# Mutating a minibinder against a DUF86 domain-containing protein

The target was a DUF86 domain-containing protein from Cellulomonas.

Target sequence: MSRDPIDALGVALDHLALMERHRTVGDLAMPVVFDAVCMRLSSAIEALSNVPRDWLDEAFGERWPQIRATRNVIAHVYDQIEEQVIRDVVDRELIELTAGVRRMIDRHAPGLEPELP

Starting minibinder: MTEEERFEKLKKIVDAIKDDEKKLKIMIIALLAHKSTDGLKEVAEDYSKVKDSKNPEELIELIIELYKVVEKHSSSSKEIENLLNNAEELIKS

Predicted starting complex, target first:
Amino acid sequence: MSRDPIDALGVALDHLALMERHRTVGDLAMPVVFDAVCMRLSSAIEALSNVPRDWLDEAFGERWPQIRATRNVIAHVYDQIEEQVIRDVVDRELIELTAGVRRMIDRHAPGLEPELP
Amino acid sequence: MTEEERFEKLKKIVDAIKDDEKKLKIMIIALLAHKSTDGLKEVAEDYSKVKDSKNPEELIELIIELYKVVEKHSSSSKEIENLLNNAEELIKS
């Protein structure tokens, strides 16, 4: 299913922003927060799968296959995902994921709104 | 779709999967795709008690509770319709 790559980047950012809002409900140890965060992360990564692979390779390099693999695990075995794995992603990877998405926007859609979350 | 038509669609989906614990849990996760953070707060306690249940009746009750929260906090009927369509696709696999 093809989607405009720029629209896909915006969708991904929207999911990441909503994930941050959901985290205000409570800690990841809360089951509803954990599952909602996993859903948003999965949705953000799925949106990025509609972006040309060479854009993803430029922004993320060897990390893109690892990022996509995380989504596949969430989609298929969500109750086997350890809390610490998701916490590490949120604490250590989310900044780079967001920055990579913004780099793709800057490179391929200069002039798009700079306030994208 | 009207609210009553959407609820009837939910009931048909649930009836089709009521004996399938895995699909009931997928339905619960699909309903979390709704954008409302306030809705998550409203269900947090019951969600914690029930999400890992093996009792289909408890899972179905949680699905209905989540759906009511979706209806309460949705900004449009189209948003809810899309959520139900996506849930239906997830359950088919």

All structures and binding effects here were computed rather than measured, and could be mistaken.

## Step 1: Ala33→Leu, Ser36→Lys, Lys51→Arg

With Ala33→Leu, Ser36→Lys and Lys51→Arg, the binder was predicted to bind far more weakly than the starting design, which remained the running best. Ala33, in helix 2, had hydrogen-bonded through its backbone to target Arg40, while Lys51, in helix 3, lay against target Pro31 and formed a salt bridge with Asp35. Loop residue Ser36 had no lasting partner. The variant could not be placed reliably on the target, perhaps because a larger side chain disturbed the backbone's approach to Arg40.

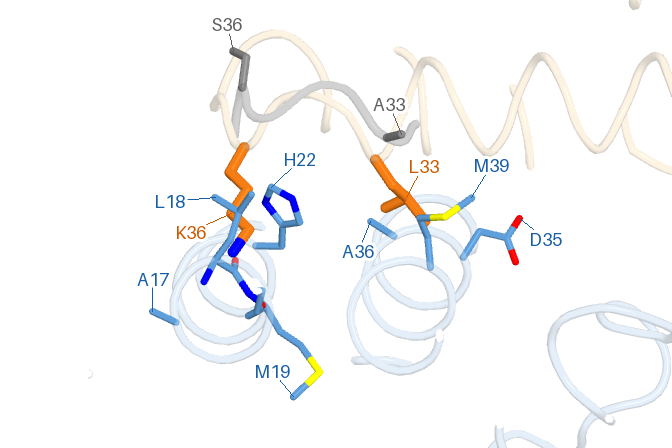
Ala33→Leu and Ser36→Lys with target Leu18, His22, Asp35 and Met39, the variant overlaid on the earlier pose, with old side chains gray, new ones orange and target residues blue. Dashes in these pictures mark polar contacts in a single prediction; only those that persist from model to model count as bonds in the text.

## Step 2: Leu40→Val, Lys41→Asn, Ala44→Val

Leu40→Val, Lys41→Asn and Ala44→Val, all in helix 3, were expected to hurt badly and were discarded. Leu40 had rested on a largely nonpolar patch formed by target His22, Val25, Val32 and Ala36. Lys41 also touched Val25, and Ala44 grazed Met30 and Val32. No convincing complex emerged. Valine may have been too short to replace leucine, though all three new residues also favor helices less than those they replaced.

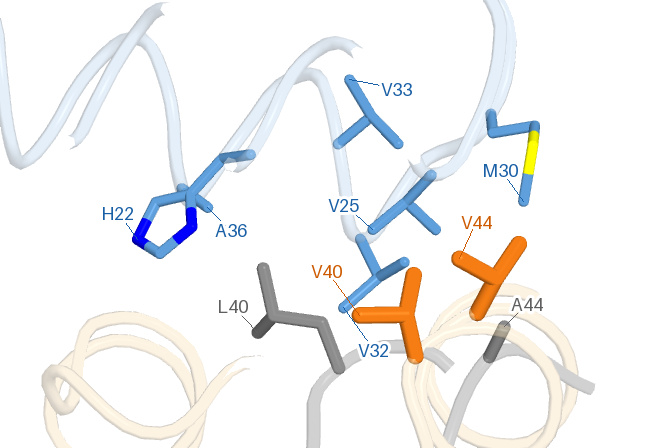
Leu40→Val and Ala44→Val, overlaid on the earlier pose, with target His22, Val25, Met30, Val32 and Ala36.

## Step 3: Ser36→Gly

The modelled interface deteriorated sharply with Ser36→Gly alone, so serine stayed. It had made no persistent contact with the target, and the contacts therefore do not explain why the pose became uncertain. Serine may help shape the loop between helices 2 and 3, which glycine would loosen.

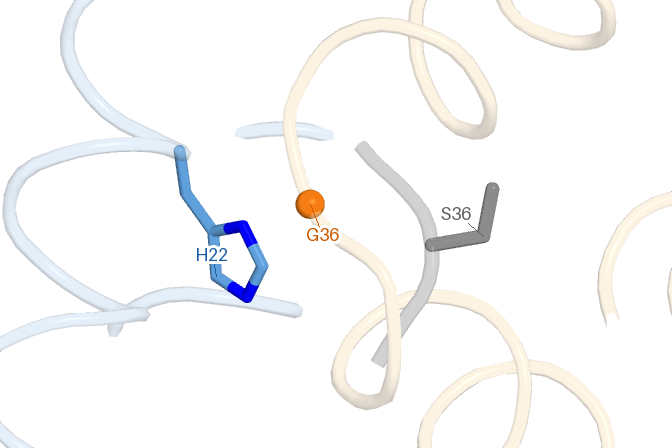
Ser36→Gly with target His22.

## Step 4: Lys35→Leu, Thr37→Tyr, Ser48→Glu

Together, Lys35→Leu, Thr37→Tyr and Ser48→Glu were predicted to destabilize the complex severely and were dropped. Loop residue Lys35 had leaned on target Leu18. In helix 3, Thr37 hydrogen-bonded to target His22 and Ser48 touched Pro31. The variant had no well-defined pose. A tyrosine ring could hardly reproduce threonine's short hydrogen bond, which is one possible cause.

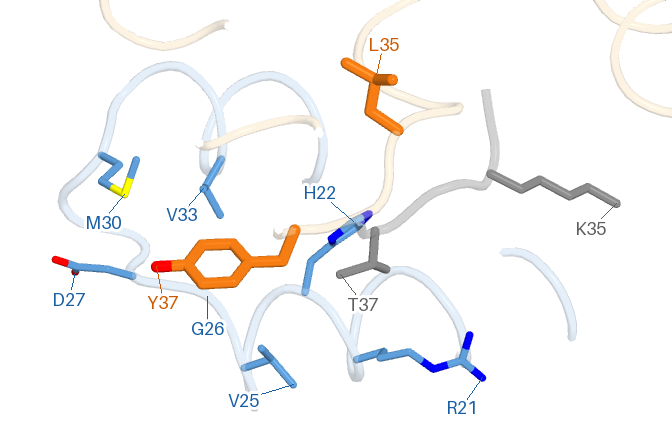
Thr37→Tyr and Lys35→Leu with target Arg21, His22 and Val25.

## Step 5: Ile29→Leu, Ala33→Ser, Lys51→Tyr

Ile29→Leu, Ala33→Ser and Lys51→Tyr were computed to be strongly unfavorable and were not kept. Ile29, in helix 2, had sat against target Asp35 and Tyr78. The mutations at 29 and 33 were chemically modest, whereas tyrosine removed the charge that paired binder position 51 with Asp35. That loss is a plausible culprit, but the variant's placement was too uncertain to tell.

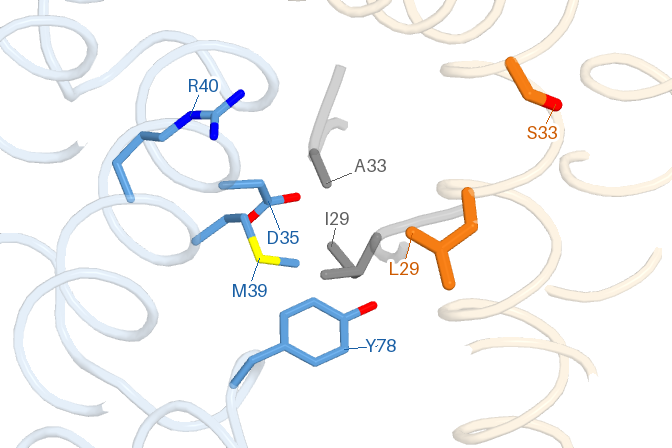
Ile29→Leu and Ala33→Ser, superimposed on the earlier pose, with target Asp35, Met39, Arg40 and Tyr78.

## Step 6: Ile29→Val, Leu32→Met, Tyr47→Phe

A variant carrying Ile29→Val, Leu32→Met and Tyr47→Phe was predicted to bind much more weakly and was set aside. Leu32, in helix 2, had contacted target Asp35. Tyr47, in helix 3, covered target Pro31, Val32 and Asp35 and hydrogen-bonded to that aspartate. Phenylalanine lacks the hydroxyl, so these seemingly conservative mutations may have left a carboxylate partly buried with one partner missing. No dependable pose was found.

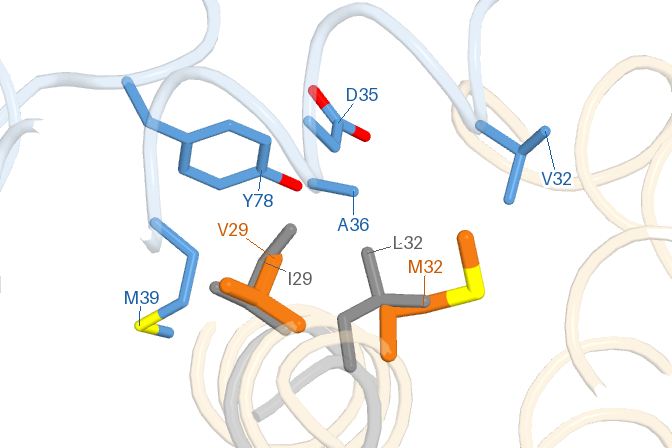
Ile29→Val and Leu32→Met, overlaid on the earlier pose, with target Val32, Asp35, Ala36, Met39 and Tyr78.

## Step 7: Lys51→Glu

Lys51→Glu was expected to hurt greatly, and lysine was retained. Reversing the charge put an acid where the binder had formed its salt bridge with target Asp35, and the complex lost its defined arrangement. Because this mutation came alone, it showed that position 51 mattered to the prediction, probably through lost attraction and added repulsion.

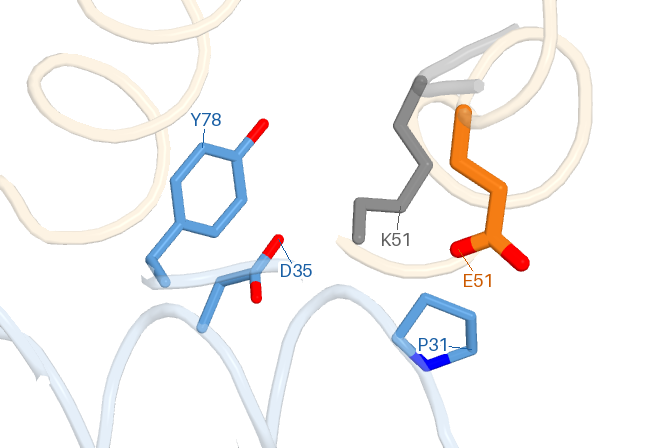
Lys51→Glu, superimposed on the earlier pose, with target Pro31, Asp35 and Tyr78.

## Step 8: Lys25→Val, Ile29→His, Asp38→Glu

With Lys25→Val, Ile29→His and Asp38→Glu the modelled interface clearly deteriorated, leaving the starting design as the running best. Neither Lys25 in helix 2 nor Asp38 in helix 3 had consistently touched the target. Histidine may have fitted poorly where Ile29 met target Asp35 and Tyr78, but without a trustworthy pose the cause remained open.

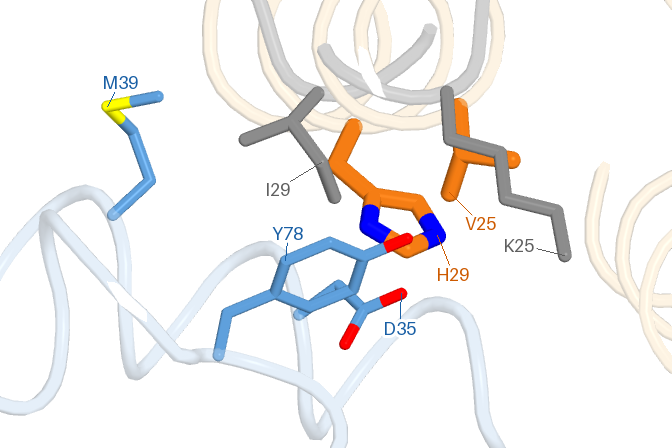
Ile29→His and Lys25→Val, overlaid on the earlier pose, with target Asp35, Met39 and Tyr78.

## Step 9: Ile28→Arg

Ile28→Arg, in helix 2, was predicted to bind more tightly and became the running best. Isoleucine had made no sustained contact. Arginine reached target Met39 and Tyr78, hydrogen-bonded to Tyr78 and formed a salt bridge with Asp79. Its chemistry seems well matched here, with a long aliphatic stem for the methionine and aromatic ring, and a positive tip for the acidic target loop.

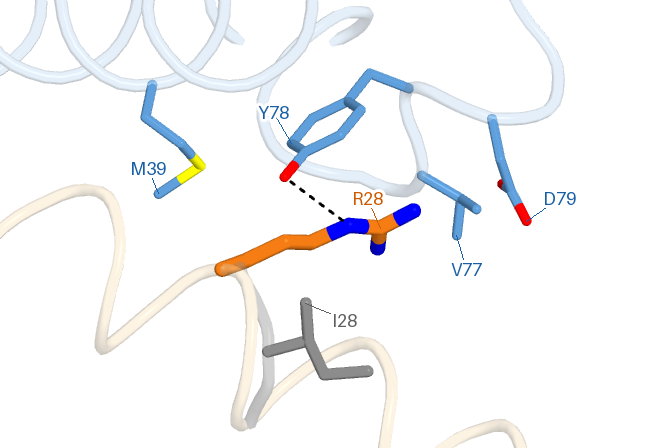
Ile28→Arg with target Met39, Val77, Tyr78 and Asp79.

## Step 10: Leu31→Ser, His34→Tyr, Lys41→Met

Made on the Arg28 design, Leu31→Ser, His34→Tyr and Lys41→Met were computed to be highly unfavorable and were abandoned. In that design's helix 2, Leu31 touched target Asp35, and the backbone of His34 hydrogen-bonded to target His22 and Arg40. Lys41 still met Val25. The variant did not settle into a clear pose. Shrinking Leu31 may have removed support, or tyrosine may have displaced the end of the helix.

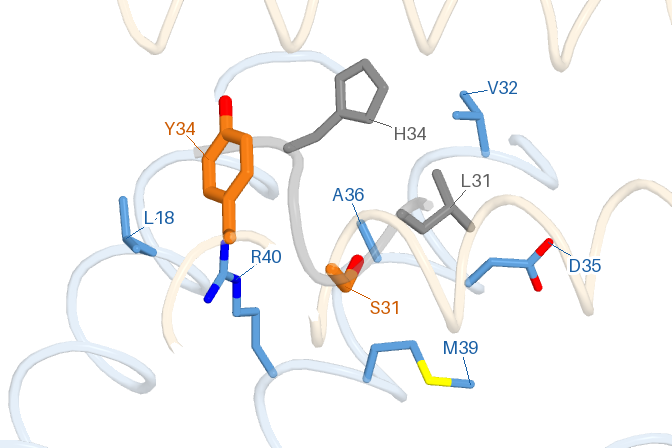
Leu31→Ser and His34→Tyr with target Leu18, Val32, Asp35, Met39 and Arg40.

## Step 11: Asn86→Lys

Asn86→Lys was predicted to destabilize the complex markedly and was not carried forward. This helix 5 residue lay away from the target, yet the pose became unreliable. The contacts offer no explanation, which is a reason for caution in reading other large losses as purely local chemistry.

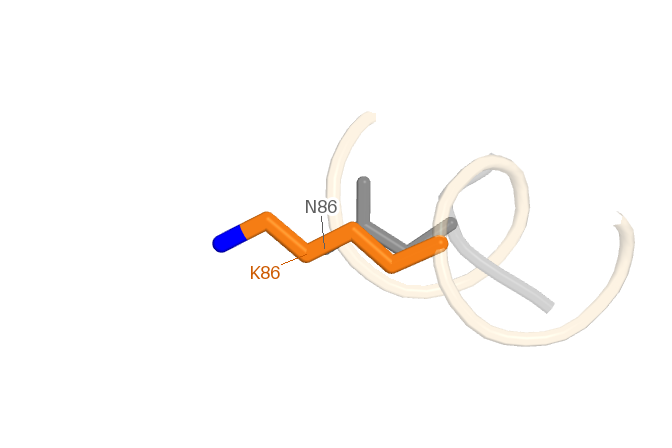
Asn86→Lys, overlaid on the earlier pose, with no target residue near enough to be drawn.

## Step 12: Lys35→Leu, Leu40→Ile, Lys51→Leu

The combination of Lys35→Leu, Leu40→Ile and Lys51→Leu was predicted to bind far more weakly, so the Arg28 design stood. There, Lys35 touched target Leu18, Leu40 touched His22, and Lys51 paired with Asp35. No credible pose remained. Leucine at 51 could not keep the salt bridge, and isoleucine's earlier branch point may have spoiled the fit at 40.

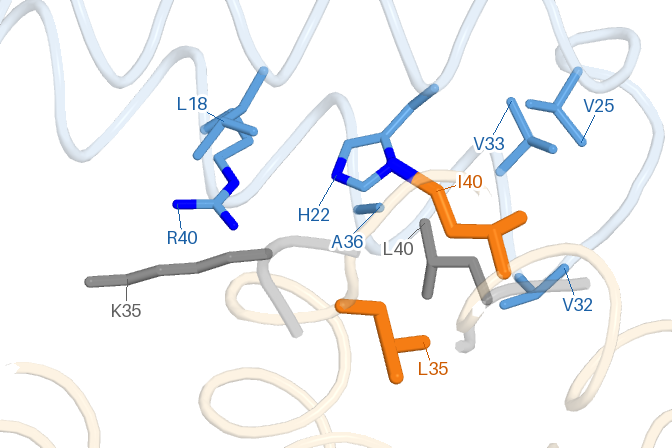
Leu40→Ile and Lys35→Leu with target Leu18, His22, Val25, Val32, Ala36 and Arg40.

## Step 13: Ile29→Asn, Lys35→Ile, Asn55→Asp

The modelled interface improved greatly with Ile29→Asn, Lys35→Ile and Asn55→Asp, and all three joined Arg28 in the running best. Ile29 had no regular partner in the Arg28 design, whereas Asn29 lay against target Met39. Binder position 35 exchanged its contact with target Leu18 for a backbone hydrogen bond to Arg40. Loop position 55 made no consistent contact before or after.

Elsewhere, binder Leu32 gained packing against target Ala36 and lost a backbone hydrogen bond to Arg40, while Ser48 left Pro31. This suggests a small reseating of the binder. Isoleucine may have stiffened the loop or removed a positive charge near Arg40, but no mutation can be credited individually.

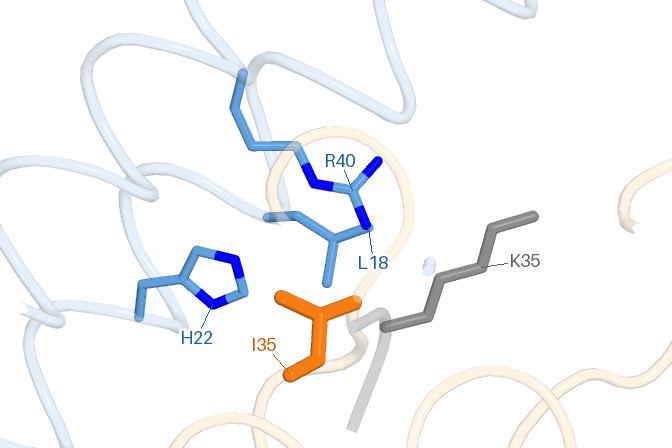
Lys35→Ile with target Leu18, His22 and Arg40.

## Step 14: Leu40→Trp

Leu40→Trp was expected to hurt severely, and the step 13 design remained the running best. Leucine had nestled among target His22, Val25, Val32 and Ala36, but with tryptophan the binder had no secure placement. The indole was probably too large. Alongside the valine and isoleucine variants, which carried other mutations, this suggested that shape mattered here as well as hydrophobicity.

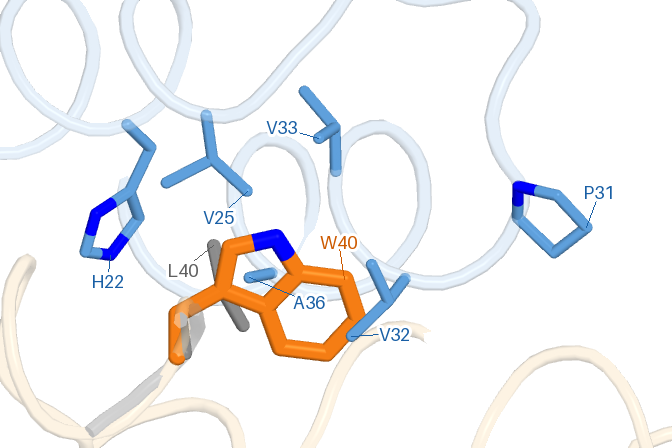
Leu40→Trp, superimposed on the earlier pose, with target His22, Val25, Val32 and Ala36.

## Step 15: Leu32→Arg

Leu32→Arg was computed to be very unfavorable and was rejected. Leucine had lain along target Asp35, Ala36 and Met39, and the variant yielded no reliable complex. Although an aspartate was nearby, this site apparently called for compact nonpolar packing. Arginine would bring extra length and charge to a spot where Asp35 already had binder Tyr47 and Lys51 as partners.

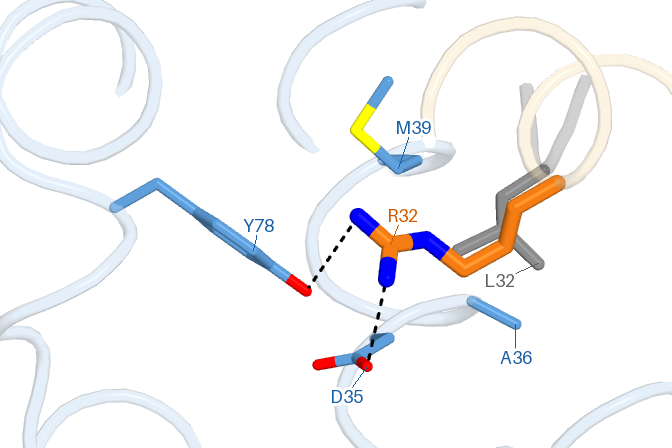
Leu32→Arg with target Asp35, Ala36, Met39 and Tyr78.

## Step 16: Lys22→Arg, Thr37→Ile, Tyr47→Met

Lys22→Arg, Thr37→Ile and Tyr47→Met were predicted to destabilize the complex substantially and went no further. Lys22, in helix 2, had no stable target contact. Thr37 had touched target Arg21 and hydrogen-bonded to His22, while Tyr47 hydrogen-bonded to Asp35. Both hydroxyls were removed at once, and either loss could explain the ill-defined pose.

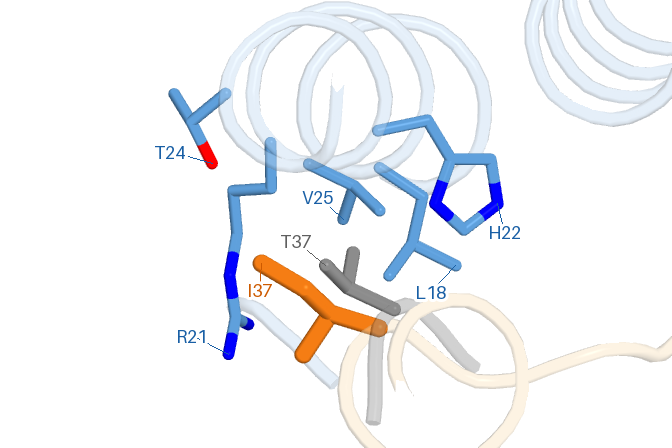
Thr37→Ile with target Leu18, Arg21, His22, Thr24 and Val25.

## Step 17: Lys41→Ala

Lys41→Ala left predicted binding essentially unchanged, and the running best kept its lysine. Alanine touched target Val25 just as lysine had. The contact therefore seemed to need only the base of the side chain, with little contribution from the charge.

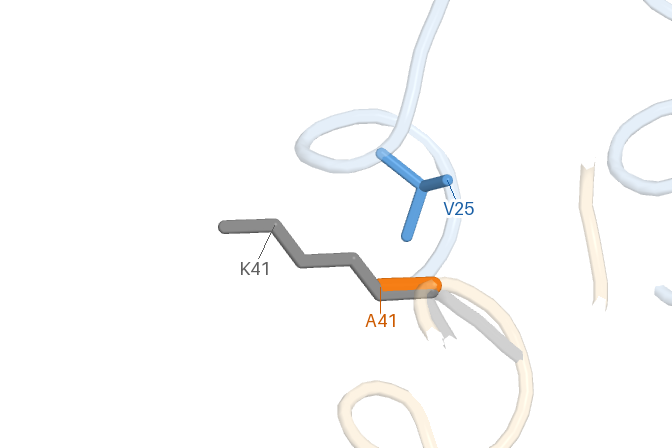
Lys41→Ala with target Val25.

## Step 18: Leu32→Tyr, Lys41→Pro, Lys51→Arg

With Leu32→Tyr, Lys41→Pro and Lys51→Arg, the binder was predicted to bind much more weakly, and none was adopted. Its position on the target became uncertain. Tyrosine may have crowded Leu32's site against target Asp35, Ala36 and Met39, and proline could have distorted helix 3 beside target Val25. Arginine preserved the charge facing Asp35 but, as in step 1, was not tested alone.

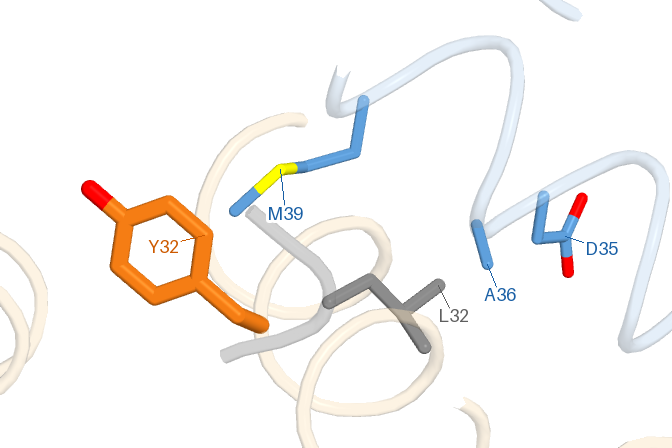
Leu32→Tyr with target Asp35, Ala36 and Met39.

## Step 19: Asn29→Ser, Ile35→Leu, Tyr47→Phe

The modelled interface deteriorated considerably with Asn29→Ser, Ile35→Leu and Tyr47→Phe, so the running best was unchanged. Ser29 only brushed target Met39 and Tyr78. Leu35 skimmed target Leu18, His22 and Arg40 without Ile35's backbone hydrogen bond, although binder Leu32 regained one to Arg40.

Phe47 merely grazed target Val32, giving up tyrosine's packing on Pro31 and Asp35 and its hydrogen bond. Binder Lys51 now touched Pro31 but lost its salt bridge. The hydroxyl may have organized this whole group around Asp35, though the other mutations could have contributed.

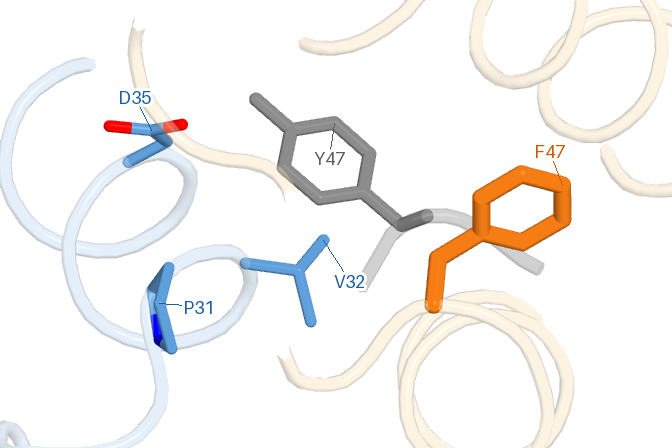
Tyr47→Phe with target Pro31, Val32 and Asp35.

## The final design

The best design overall came from step 13 and carried Ile28→Arg, Ile29→Asn, Lys35→Ile and Asn55→Asp. It was predicted to bind far more tightly than the start, with a confidently modelled interface.

Final sequence: MTEEERFEKLKKIVDAIKDDEKKLKIMRNALLAHISTDGLKEVAEDYSKVKDSKDPEELIELIIELYKVVEKHSSSSKEIENLLNNAEELIKS

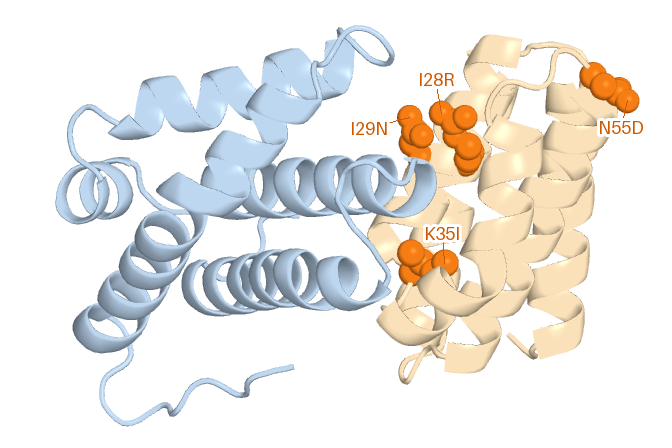
The final complex, with the target pale blue, the binder pale orange and side chains that differ from the start as orange spheres.

## What this target wants from a binder

The predictions favored polar partners for target Asp35: a hydrogen-bonding aromatic ring at binder position 47 and a positive lysine at 51. They favored leucine at 32, against target Ala36 and Met39, and at 40, against target His22, Val25, Val32 and Ala36. Binder Thr37 supplied a small hydroxyl-bearing side chain for His22.

Target Arg40 was held by the backbone of binder Ala33, His34 and Ile35, so the shape of this helix end and loop probably matters, including Ser36. Asn29, against target Met39, and Ile35 were favored as part of a set with Asp55. Arginine at 28 was predicted to help when it reached target Tyr78 and Asp79, although those contacts were not persistent in the final model. Position 41 accepted either lysine or alanine.

The clearest things to avoid, each computed to be unfavorable alone, were glutamate at 51, tryptophan at 40, arginine at 32, glycine at 36 and, for no evident reason, lysine at 86. Removing the hydroxyl at 37 or 47 was also disfavored, though only ever tested alongside other mutations.